# Interface changes in a minibinder against a Sphingomonadaceae GDSL family lipase

Target lipase: MARRAVLPLSLALAAGPALAQVPQQPPPVPPPAPGAVSAMTAQPCPPDRDPLTDWPSQCRYREANRAVDKASRAVFIGDSITEFWLRTAPGLFAAGVVDRGVSGQTCPQIMARFYQDAVRLRPRVVHIMCGTNDVAGNTGPTSPDDYANAVLAMVDMARANGIAVVIGSILPAGAFSWRVGYRPAPEIAALNAWLRDLAQQRGLVFADYYAAMAGPDGAMKPGLANDGVHPNAAGYAIMEPIARAALAEAERRARKP

Starting binder, 63 residues: MGFEVTPEDFQEIMEEAKEFAIKEVGISAEKFKRLFIFYYQRAISKAESPEDLLELIKEEIKK

Here is the predicted structure of the unmutated complex.
């Protein structure tokens, strides 16, 4: 049944490549007029992006998003590992590849800003990477249901807007220095198995950084992260070719549904 | 390559950062506990030593 419902896309080949490649987009819905909601419009963003006041960090990229005039090639949305990728190894973030990482965020926090910081930039591909802070519990609880719902919601938002999805694996970690005695490796492995299975089931690309960076005990290999969690330049040098291959594959799949 | 942050280094840095946050900036111990991971994560990728990491964390706290 579902495959026959997709066969009209094969008929779109007869109508021409442009019709076959056009994503199904909902009609535009303009926001409320700023003048009609003047009290909301006047609310300032905090200057220091205080995560206690602005829990999803809705303000973090608001100005940067206004400066994006063209549809981007790709948006990388995630936590500190995504945010500091641009600073530490900027080569990936050229030619329409945009960084929207926010330090400390769980998948639910990233989900809360996903429309504004990813969908509204109209990328061909979104790279979603989160889970380290969820496992660590850094910014509040994330149950397994919360994690799964947030990832699924982001995938659904992207696909509903014609955006191809890359799932970035959670990086290996043998310990968190800020959670003495906790051993994250088994839970990271379980979440990565779930993410890989989701990507296979939904036809998403899985960028398997974990496989390239983990030692046999599930810890980060020596030399890739100064604290065993956050990559340094050597760590990002391993990640970059994997990310580039995943973007290329996602773009290829978007052209050949 | 960089440097290492051992668990002992982390604890020392956290305690010194807490003292700075409370005494110099006036952040409550409860608020510091909730925000420290943000200060740390913003600093760790820029840091060139444990001493540099502490100073970068202090800069984040003052923001």
């Amino acid at each position: 049944m579902a495959r026959r419902a997709v066969l009209p896309l094969s008929l779109a080949l007869a109508a021409g490549p442009a019709l076959a490649q056009v994503p199904q987009q909902p009609p535009p819905v303009p926001p409320p007029a700023p003048g009609a909601v003047s009290a909301m419009t006047a609310q300032p963003c905090p200057p220091d992006r205080d995560p206690l006041t602005d829990w999803p960090s809705q303000c973090r990229y608001r100005e940067a998003n206004r400066a994006v005039d063209k549809a981007s090639r790709a948006v990388f949305i995630g936590d500190s590992i995504t945010e500091f990728w641009l600073r530490t190894a900027p080569g990936l973030f050229a030619a329409g590849v945009v960084d929207r990482g926010v330090s400390g965020q769980t998948c639910p926090q990233i989900m809360a800003r996903f429309y504004q910081d990813a969908v509204r930039l109209r990328p061909r591909v979104v790279h979603i990477m989160c889970g380290t802070n969820d496992v660590a519990g850094n910014t509040g609880p994330t149950s397994p249901d919360d994690y799964a719902n947030a990832v699924l919601a982001m995938v659904d938002m992207a696909r509903a807007n014609g955006i191809a999805v890359v799932i970035g694996s959670i990086l290996p970690a043998g310990a968190f220095s800020w959670r003495v005695g906790y051993r994250p490796a088994p839970e990271i492995a379980a979440l990565n198995a779930w993410l890989r299975d989701l990507a296979q089931q939904r036809g998403l690309v899985f960028a398997d950084y974990y496989a390239a960076m983990a030692g046999p005990d599930g810890a980060m290999k020596p030399g890739l992260a100064n604290d065993g969690v956050h990559p340094n330049a050597a760590g990002y040098a391993i990640m970059e070719p994997i990310a580039r291959a995943a973007l290329a594959e996602a773009e290829r799949r978007a052209r050949k549904p | 390559m960089g440097f290492e942050v051992t668990p002992e280094d982390f604890q020392e840095i956290m305690e010194e950062a807490k003292e700075f946050a409370i005494k110099e900036v006036g952040i409550s111990a409860e608020k510091f506990k909730r925000l420290f991971i943000f200060y740390y994560q913003r600093a760790i990728s820029k840091a060139e030593s444990p001493e540099d990491l502490l100073e970068l964390i202090k800069e984040e706290i003052k923001k």

The binder's second helix lay across a site built largely from target loops. Pro51 and Leu52 sat at one side, among charged residues, and Trp178, Asn226 and Asp227 at the other. Between them were the polar Ser80, Asn133 and His230, with Phe84 and Arg87 nearby. The binder's N-terminal loop and first helix added contacts around target Asn226 and Trp178.

All structures and binding outcomes here were predicted computationally, not measured. Each candidate was made from the incumbent, the best design so far, and compared with it.

## Val5→Thr and Ser45→Tyr

Val5, in the binder's N-terminal loop, shared a backbone hydrogen bond with target Asn226 and touched Asp227. Ser45, in the second helix, rested against target Phe84. Predicted affinity after both changes stood about level with that of the incumbent, which was retained.

Tyr45 reached target Ser80, Phe84, His230 and Tyr236 and hydrogen-bonded to the backbone of Ser80 and Ile81, while Thr5 lost the loop's bond. A gain and a loss may have cancelled.

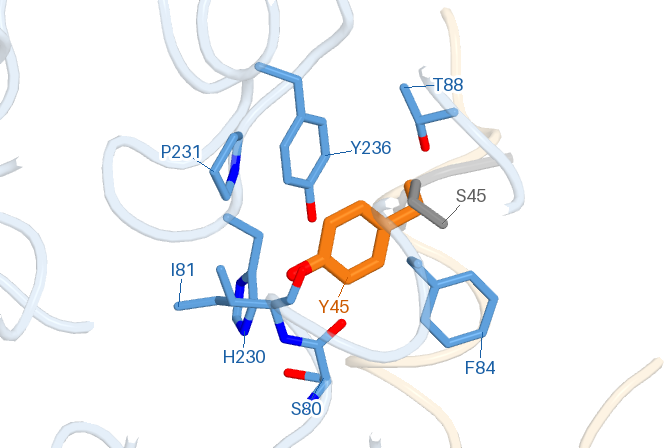
Ser45→Tyr, with the old side chain gray, the new one orange, and target residues including Phe84, His230 and Tyr236 blue. Throughout, dashed lines are the polar contacts of just the one model drawn; the text counts only contacts that most of the models share.

## Phe10→Tyr and Ile37→Pro

Phe10, in the binder's first helix, lay against target Ser177 and Trp178, and Ile37, in the second, against target Asn138 and Trp178. With both changed, modelled binding stayed roughly put, and neither was kept.

Tyr10 held the same partners, while Pro37 retained only Trp178. Proline usually strains a helix, but continued cover of the tryptophan may have sufficed.

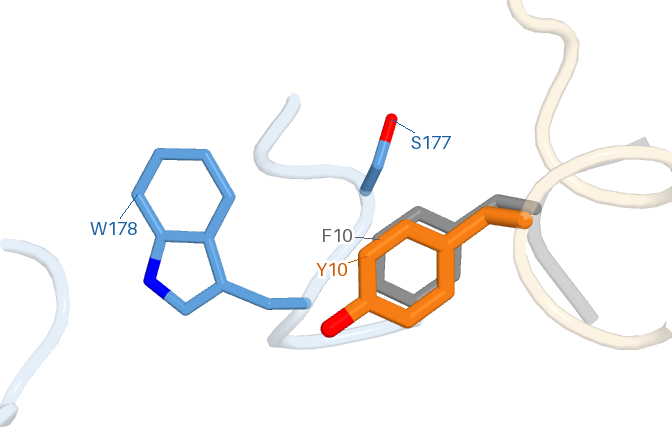
Phe10→Tyr beside target Ser177 and Trp178.

## Ile37→Val and Phe38→Asn

Binder Ile37 touched target Asn138 and Trp178, and its neighbor Phe38 covered target Pro51, Gly104 and Thr139. Shrinking both had little influence on predicted binding, so the incumbent stayed.

Val37 still met Trp178, but Asn38 only grazed the target, suggesting that a ring at position 38 was dispensable.

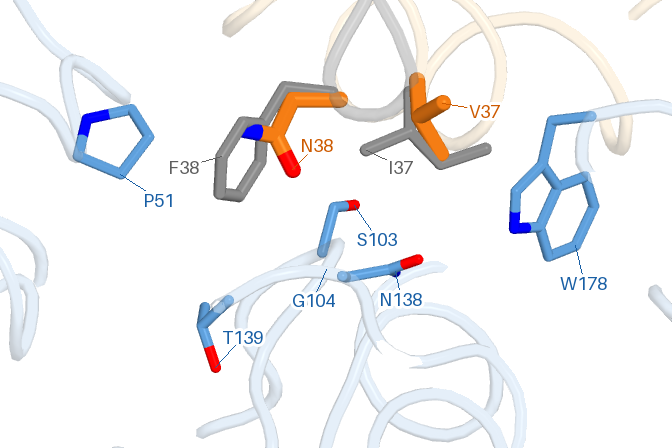
Ile37→Val and Phe38→Asn with target Pro51, Gly104, Asn138, Thr139 and Trp178.

## Lys46→Leu

Lys46, late in the binder's second helix, held its positive charge near target Arg87. Computed affinity after the change stood above the incumbent's, and Leu46 was carried forward.

Leucine settled against target Phe84 and Arg87. It probably helped by replacing charge repulsion with nonpolar contact.

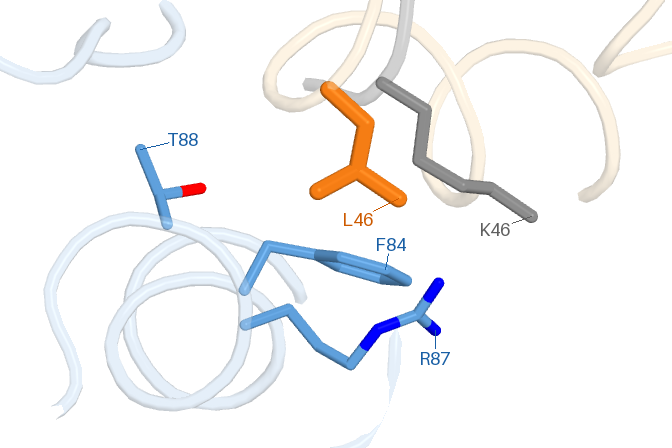
Lys46→Leu near target Phe84, Arg87 and Thr88.

## Lys31→Tyr and Gln41→His

In the binder's second helix, Lys31 formed a salt bridge with target Asp50, while Gln41 hydrogen-bonded to target Asn133 and the Gly104 backbone. When both were replaced, predicted binding went down, and the pair was dropped.

Tyr31 traded the salt bridge for a hydrogen bond. His41 lost both of glutamine's bonds and touched only target His230. Either loss could have been responsible.

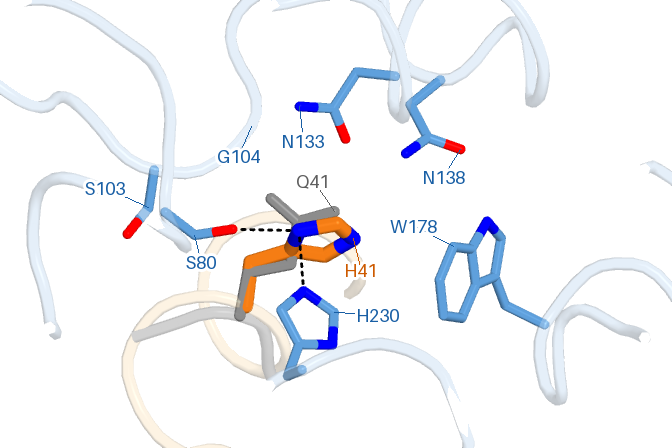
Gln41→His among target Ser80, Gly104, Asn133 and His230.

## Arg42→Phe

Binder Arg42, in the second helix, hydrogen-bonded to the backbone of target Asp48 and leaned on Phe84. Phenylalanine here disfavored modelled binding and was not kept.

The ring met target Phe84 and Arg87 but could not supply the hydrogen bond, and contacts elsewhere with target Arg49 and Leu52 fell away. Arginine may have helped hold that loop against the binder.

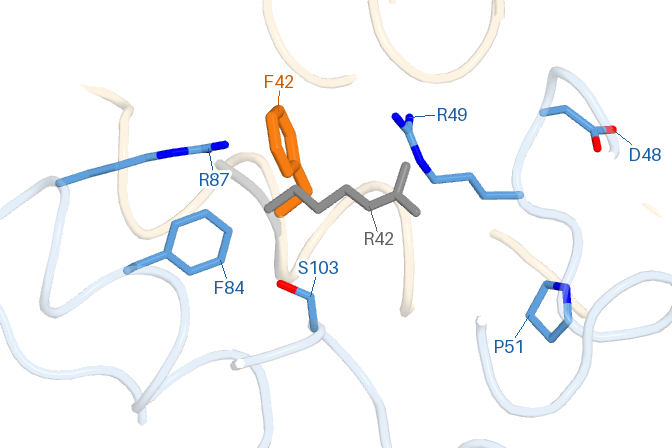
Arg42→Phe with target Asp48, Arg49, Phe84 and Arg87.

## Tyr39→Met

Midway along the same helix, Tyr39 lay against target Arg49 and hydrogen-bonded to its backbone. Predicted affinity with methionine fell below that of the incumbent, which remained.

Met39 found no steady contact, and binder Arg42 lost its bond to target Asp48. A looser hold on this loop was again a plausible cause.

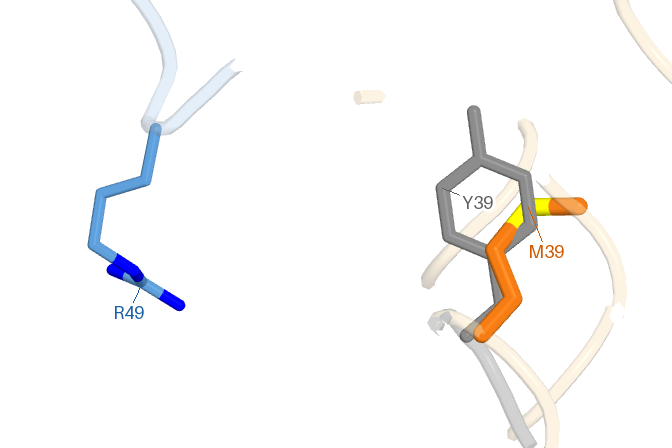
Tyr39→Met beside target Arg49.

## Leu35→Asn and Phe38→Ile

Binder Leu35 touched target Asp50, Pro51 and Leu52. A helical turn away, Phe38 covered target Pro51, Leu52, Gly104 and Thr139. With both changes made, computed binding went up, and this candidate became the incumbent.

Asn35 only brushed the loop, and Ile38 kept Pro51 and Thr139. Binder Arg34 gained a salt bridge to target Asp50, Lys31 switched its bridge to target Asp48, and Gln41 gained a bond to target Ser80, although Tyr39 lost its bond to target Arg49. Smaller side chains may have let the helix reseat, but neither change was tested alone.

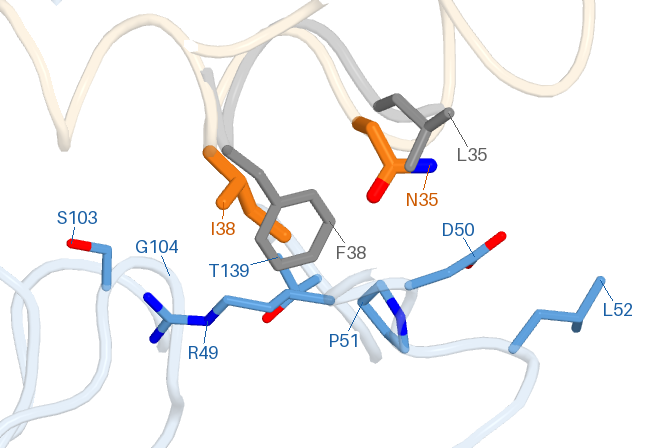
Leu35→Asn and Phe38→Ile near target Asp50, Pro51, Leu52 and Thr139.

## Ile44→Ser

Ile44, in the binder's second helix, nestled among target Asn226, Asp227 and His230, with a backbone hydrogen bond to Asn226. Serine strongly disfavored predicted binding and was discarded.

The binder could no longer be placed on the target with confidence. A small polar side chain presumably left an important space unfilled.

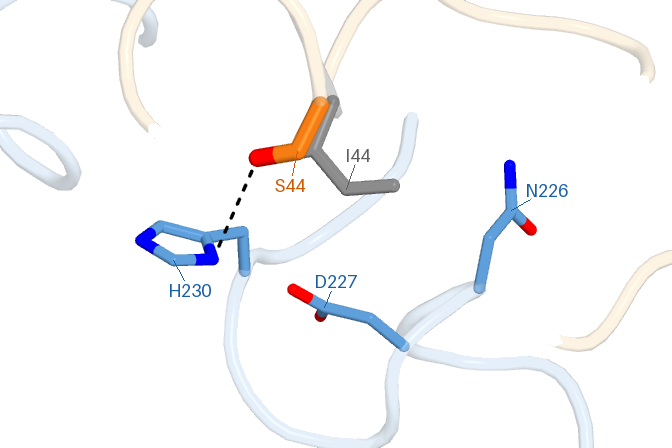
Ile44→Ser with target Asn226, Asp227 and His230.

## Pro7→His

Pro7, in the binder's first helix, skimmed target Ser177 and Val180. Expected affinity with histidine stood about level with the incumbent's, so proline stayed.

His7 hydrogen-bonded to the Ser177 backbone and lay against Val180. These contacts may have been worth little more than the contacts with water they replaced.

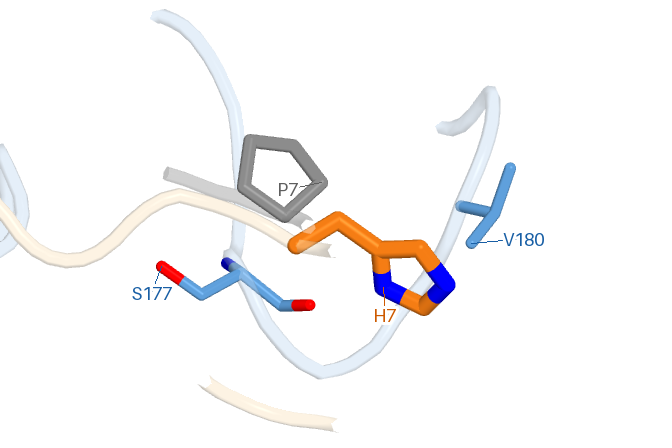
Pro7→His beside target Ser177 and Val180.

## Phe3→Val

Phe3, in the binder's N-terminal loop, rested on target Asn226. When it became valine, modelled binding went down, and the change was dropped.

Val3 still touched Asn226 and added a backbone hydrogen bond to it. However, binder Ala47 lost its bond to that residue, and binder Ser45 its bond to target Pro231. The larger ring may have steadied this end of the interface.

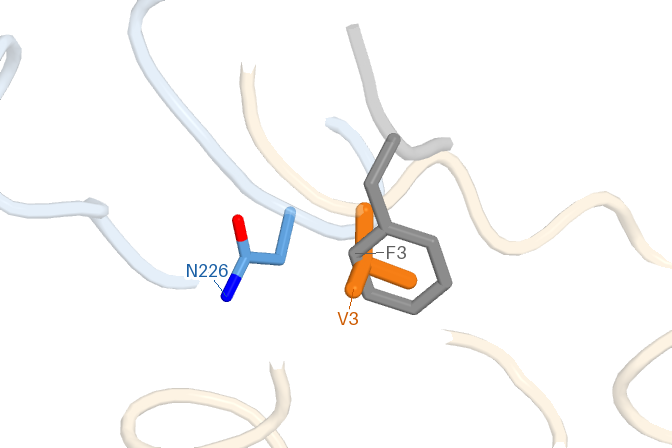
Phe3→Val next to target Asn226.

## Ile44→Lys

This candidate put a long, positive side chain where binder Ile44 met target Asn226, Asp227 and His230. The change heavily disfavored computed binding and was rejected.

No reliable bound arrangement emerged, despite the nearby negative charge of Asp227. As with serine, the likely problem was the loss of well-fitted nonpolar bulk.

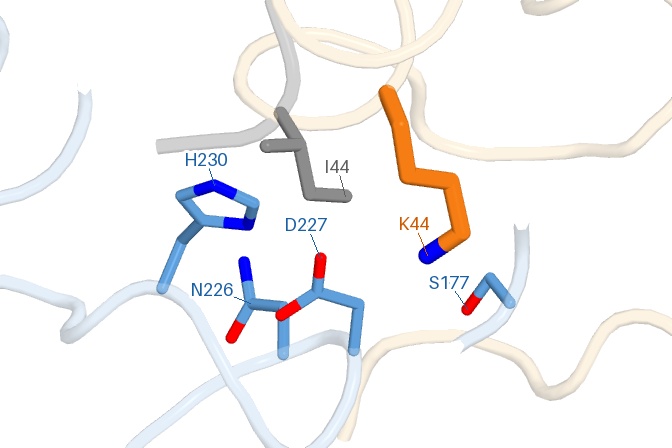
Ile44→Lys among target Ser177, Asn226, Asp227 and His230.

## Lys31→Tyr and Ile44→Val

Binder Lys31 now paired with target Asp48, while Ile44 sat against target Asn226, Asp227 and His230. Predicted affinity after both changes stood far below that of the incumbent, which was kept.

Tyr31 gave up the salt bridge and hydrogen-bonded to target Asp50. Val44 preserved the backbone bond to Asn226 but no longer packed against it. One missing carbon may have mattered at so sensitive a position, though its effect could not be separated from the tyrosine's.

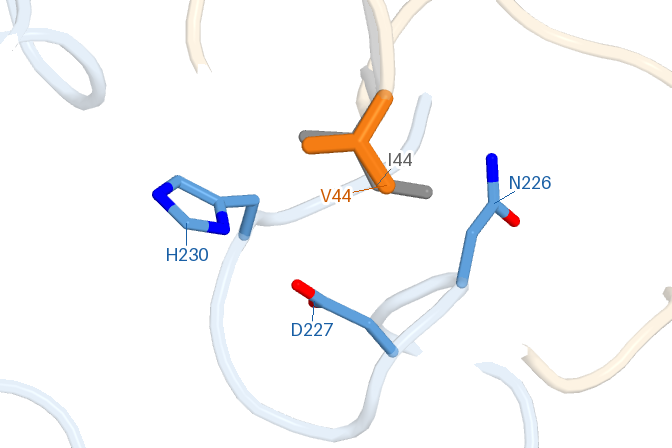
Ile44→Val with target Asn226, Asp227 and His230.

## Glu4→Arg and Arg34→Met

Glu4, in the binder's loop, made only glancing contact with target Asn226. Arg34, in the second helix, bridged to target Asp50 and touched Leu52. With both replaced, modelled binding declined, and neither change was adopted.

Arg4 remained peripheral, while Met34 kept Leu52 but could not form the salt bridge. Binder Ile44 also lost its hold on target Asn226. Both losses may have contributed.

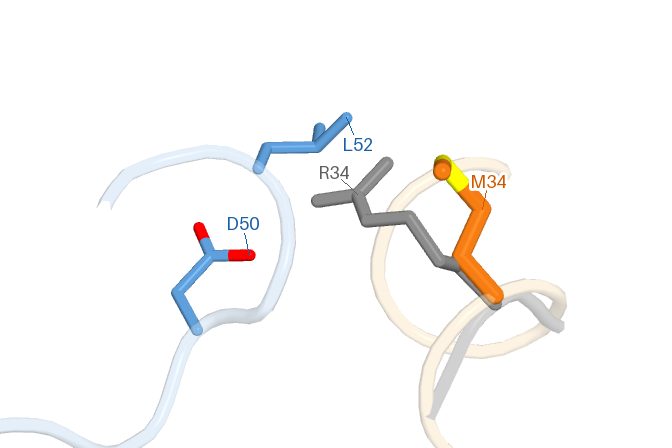
Arg34→Met beside target Asp50 and Leu52.

## Gln41→Glu

Binder Gln41 hydrogen-bonded to target Ser80, Asn133 and the Gly104 backbone. Glutamate, similar in shape but charged, disfavored predicted binding and was not kept.

Glu41 bonded to target Ser80, Gly104 and His230 but not Asn133, and binder Ile44 lost its backbone bond to target Asn226. Burying a charge probably cost more than the new bond repaid.

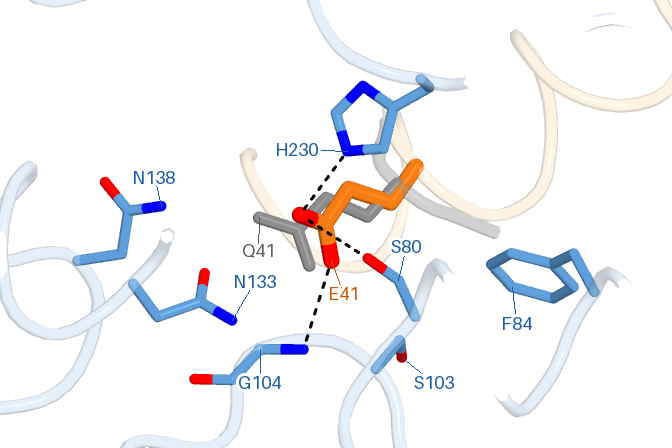
Gln41→Glu among target Ser80, Gly104, Asn133 and His230.

## Ser45→Phe

In the incumbent, binder Ser45 hydrogen-bonded to the backbone of target Pro231. Computed affinity with phenylalanine stood above the incumbent's, and the change was kept.

The ring gave up that bond but lay against target Ser80, Ile81, Phe84, His230 and Tyr236, apparently filling a largely aromatic recess. Tyrosine had reached much the same place, so its accompanying Val5→Thr may have masked a benefit, although the hydroxyl and the surrounding design also differed.

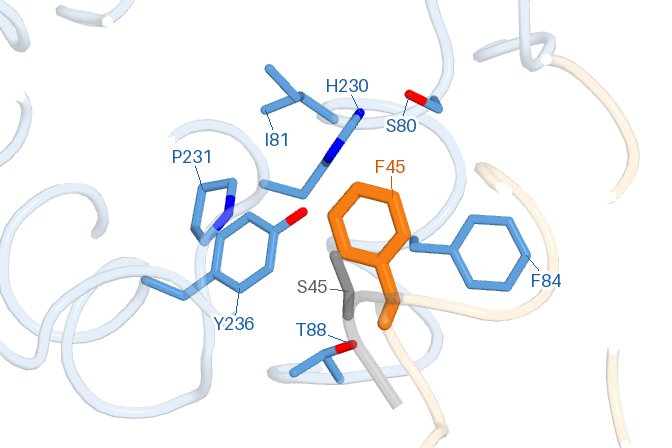
Ser45→Phe with target Ser80, Ile81, Phe84, His230 and Tyr236.

## Leu35→Asn, Phe38→Ile, Ser45→Phe and Lys46→Leu together

The best design carried these four changes. It was predicted to bind far better than the start, and its interface was modelled with confidence.

Final binder: MGFEVTPEDFQEIMEEAKEFAIKEVGISAEKFKRNFIIYYQRAIFLAESPEDLLELIKEEIKK

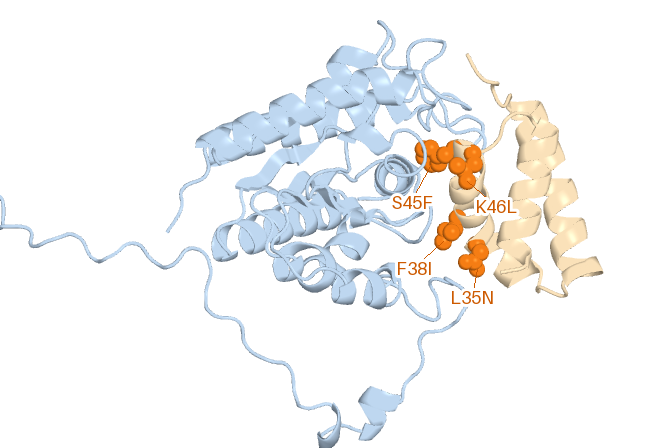
The whole final complex, with the target pale blue, the binder pale orange and side chains that differ from the start as orange spheres.

## What the target wanted from a binder

The predictions favored an interface carried by the binder's second helix. They preferred isoleucine at 44 against target Asn226, Asp227 and His230, phenylalanine at 45 beside target Phe84 and Tyr236, and nonpolar leucine at 46 next to target Arg87. Neutral glutamine at 41 best suited the polar center.

Facing the target's Asp48 to Leu52 loop, the favored designs kept binder Tyr39 and Arg42 and positive side chains at 31 and 34, with Asn35 and Ile38 favored as a pair. Binder Phe10, Ile37 and Tyr40 covered target Trp178. Near target Asn226, the binder's Val5 supplied a backbone bond, and phenylalanine outranked valine at 3.

The predictions argued most strongly against small polar or positive side chains at binder position 44. They also disfavored a negative charge at 41, a positive one at 46, and nonpolar replacements at 39 or 42.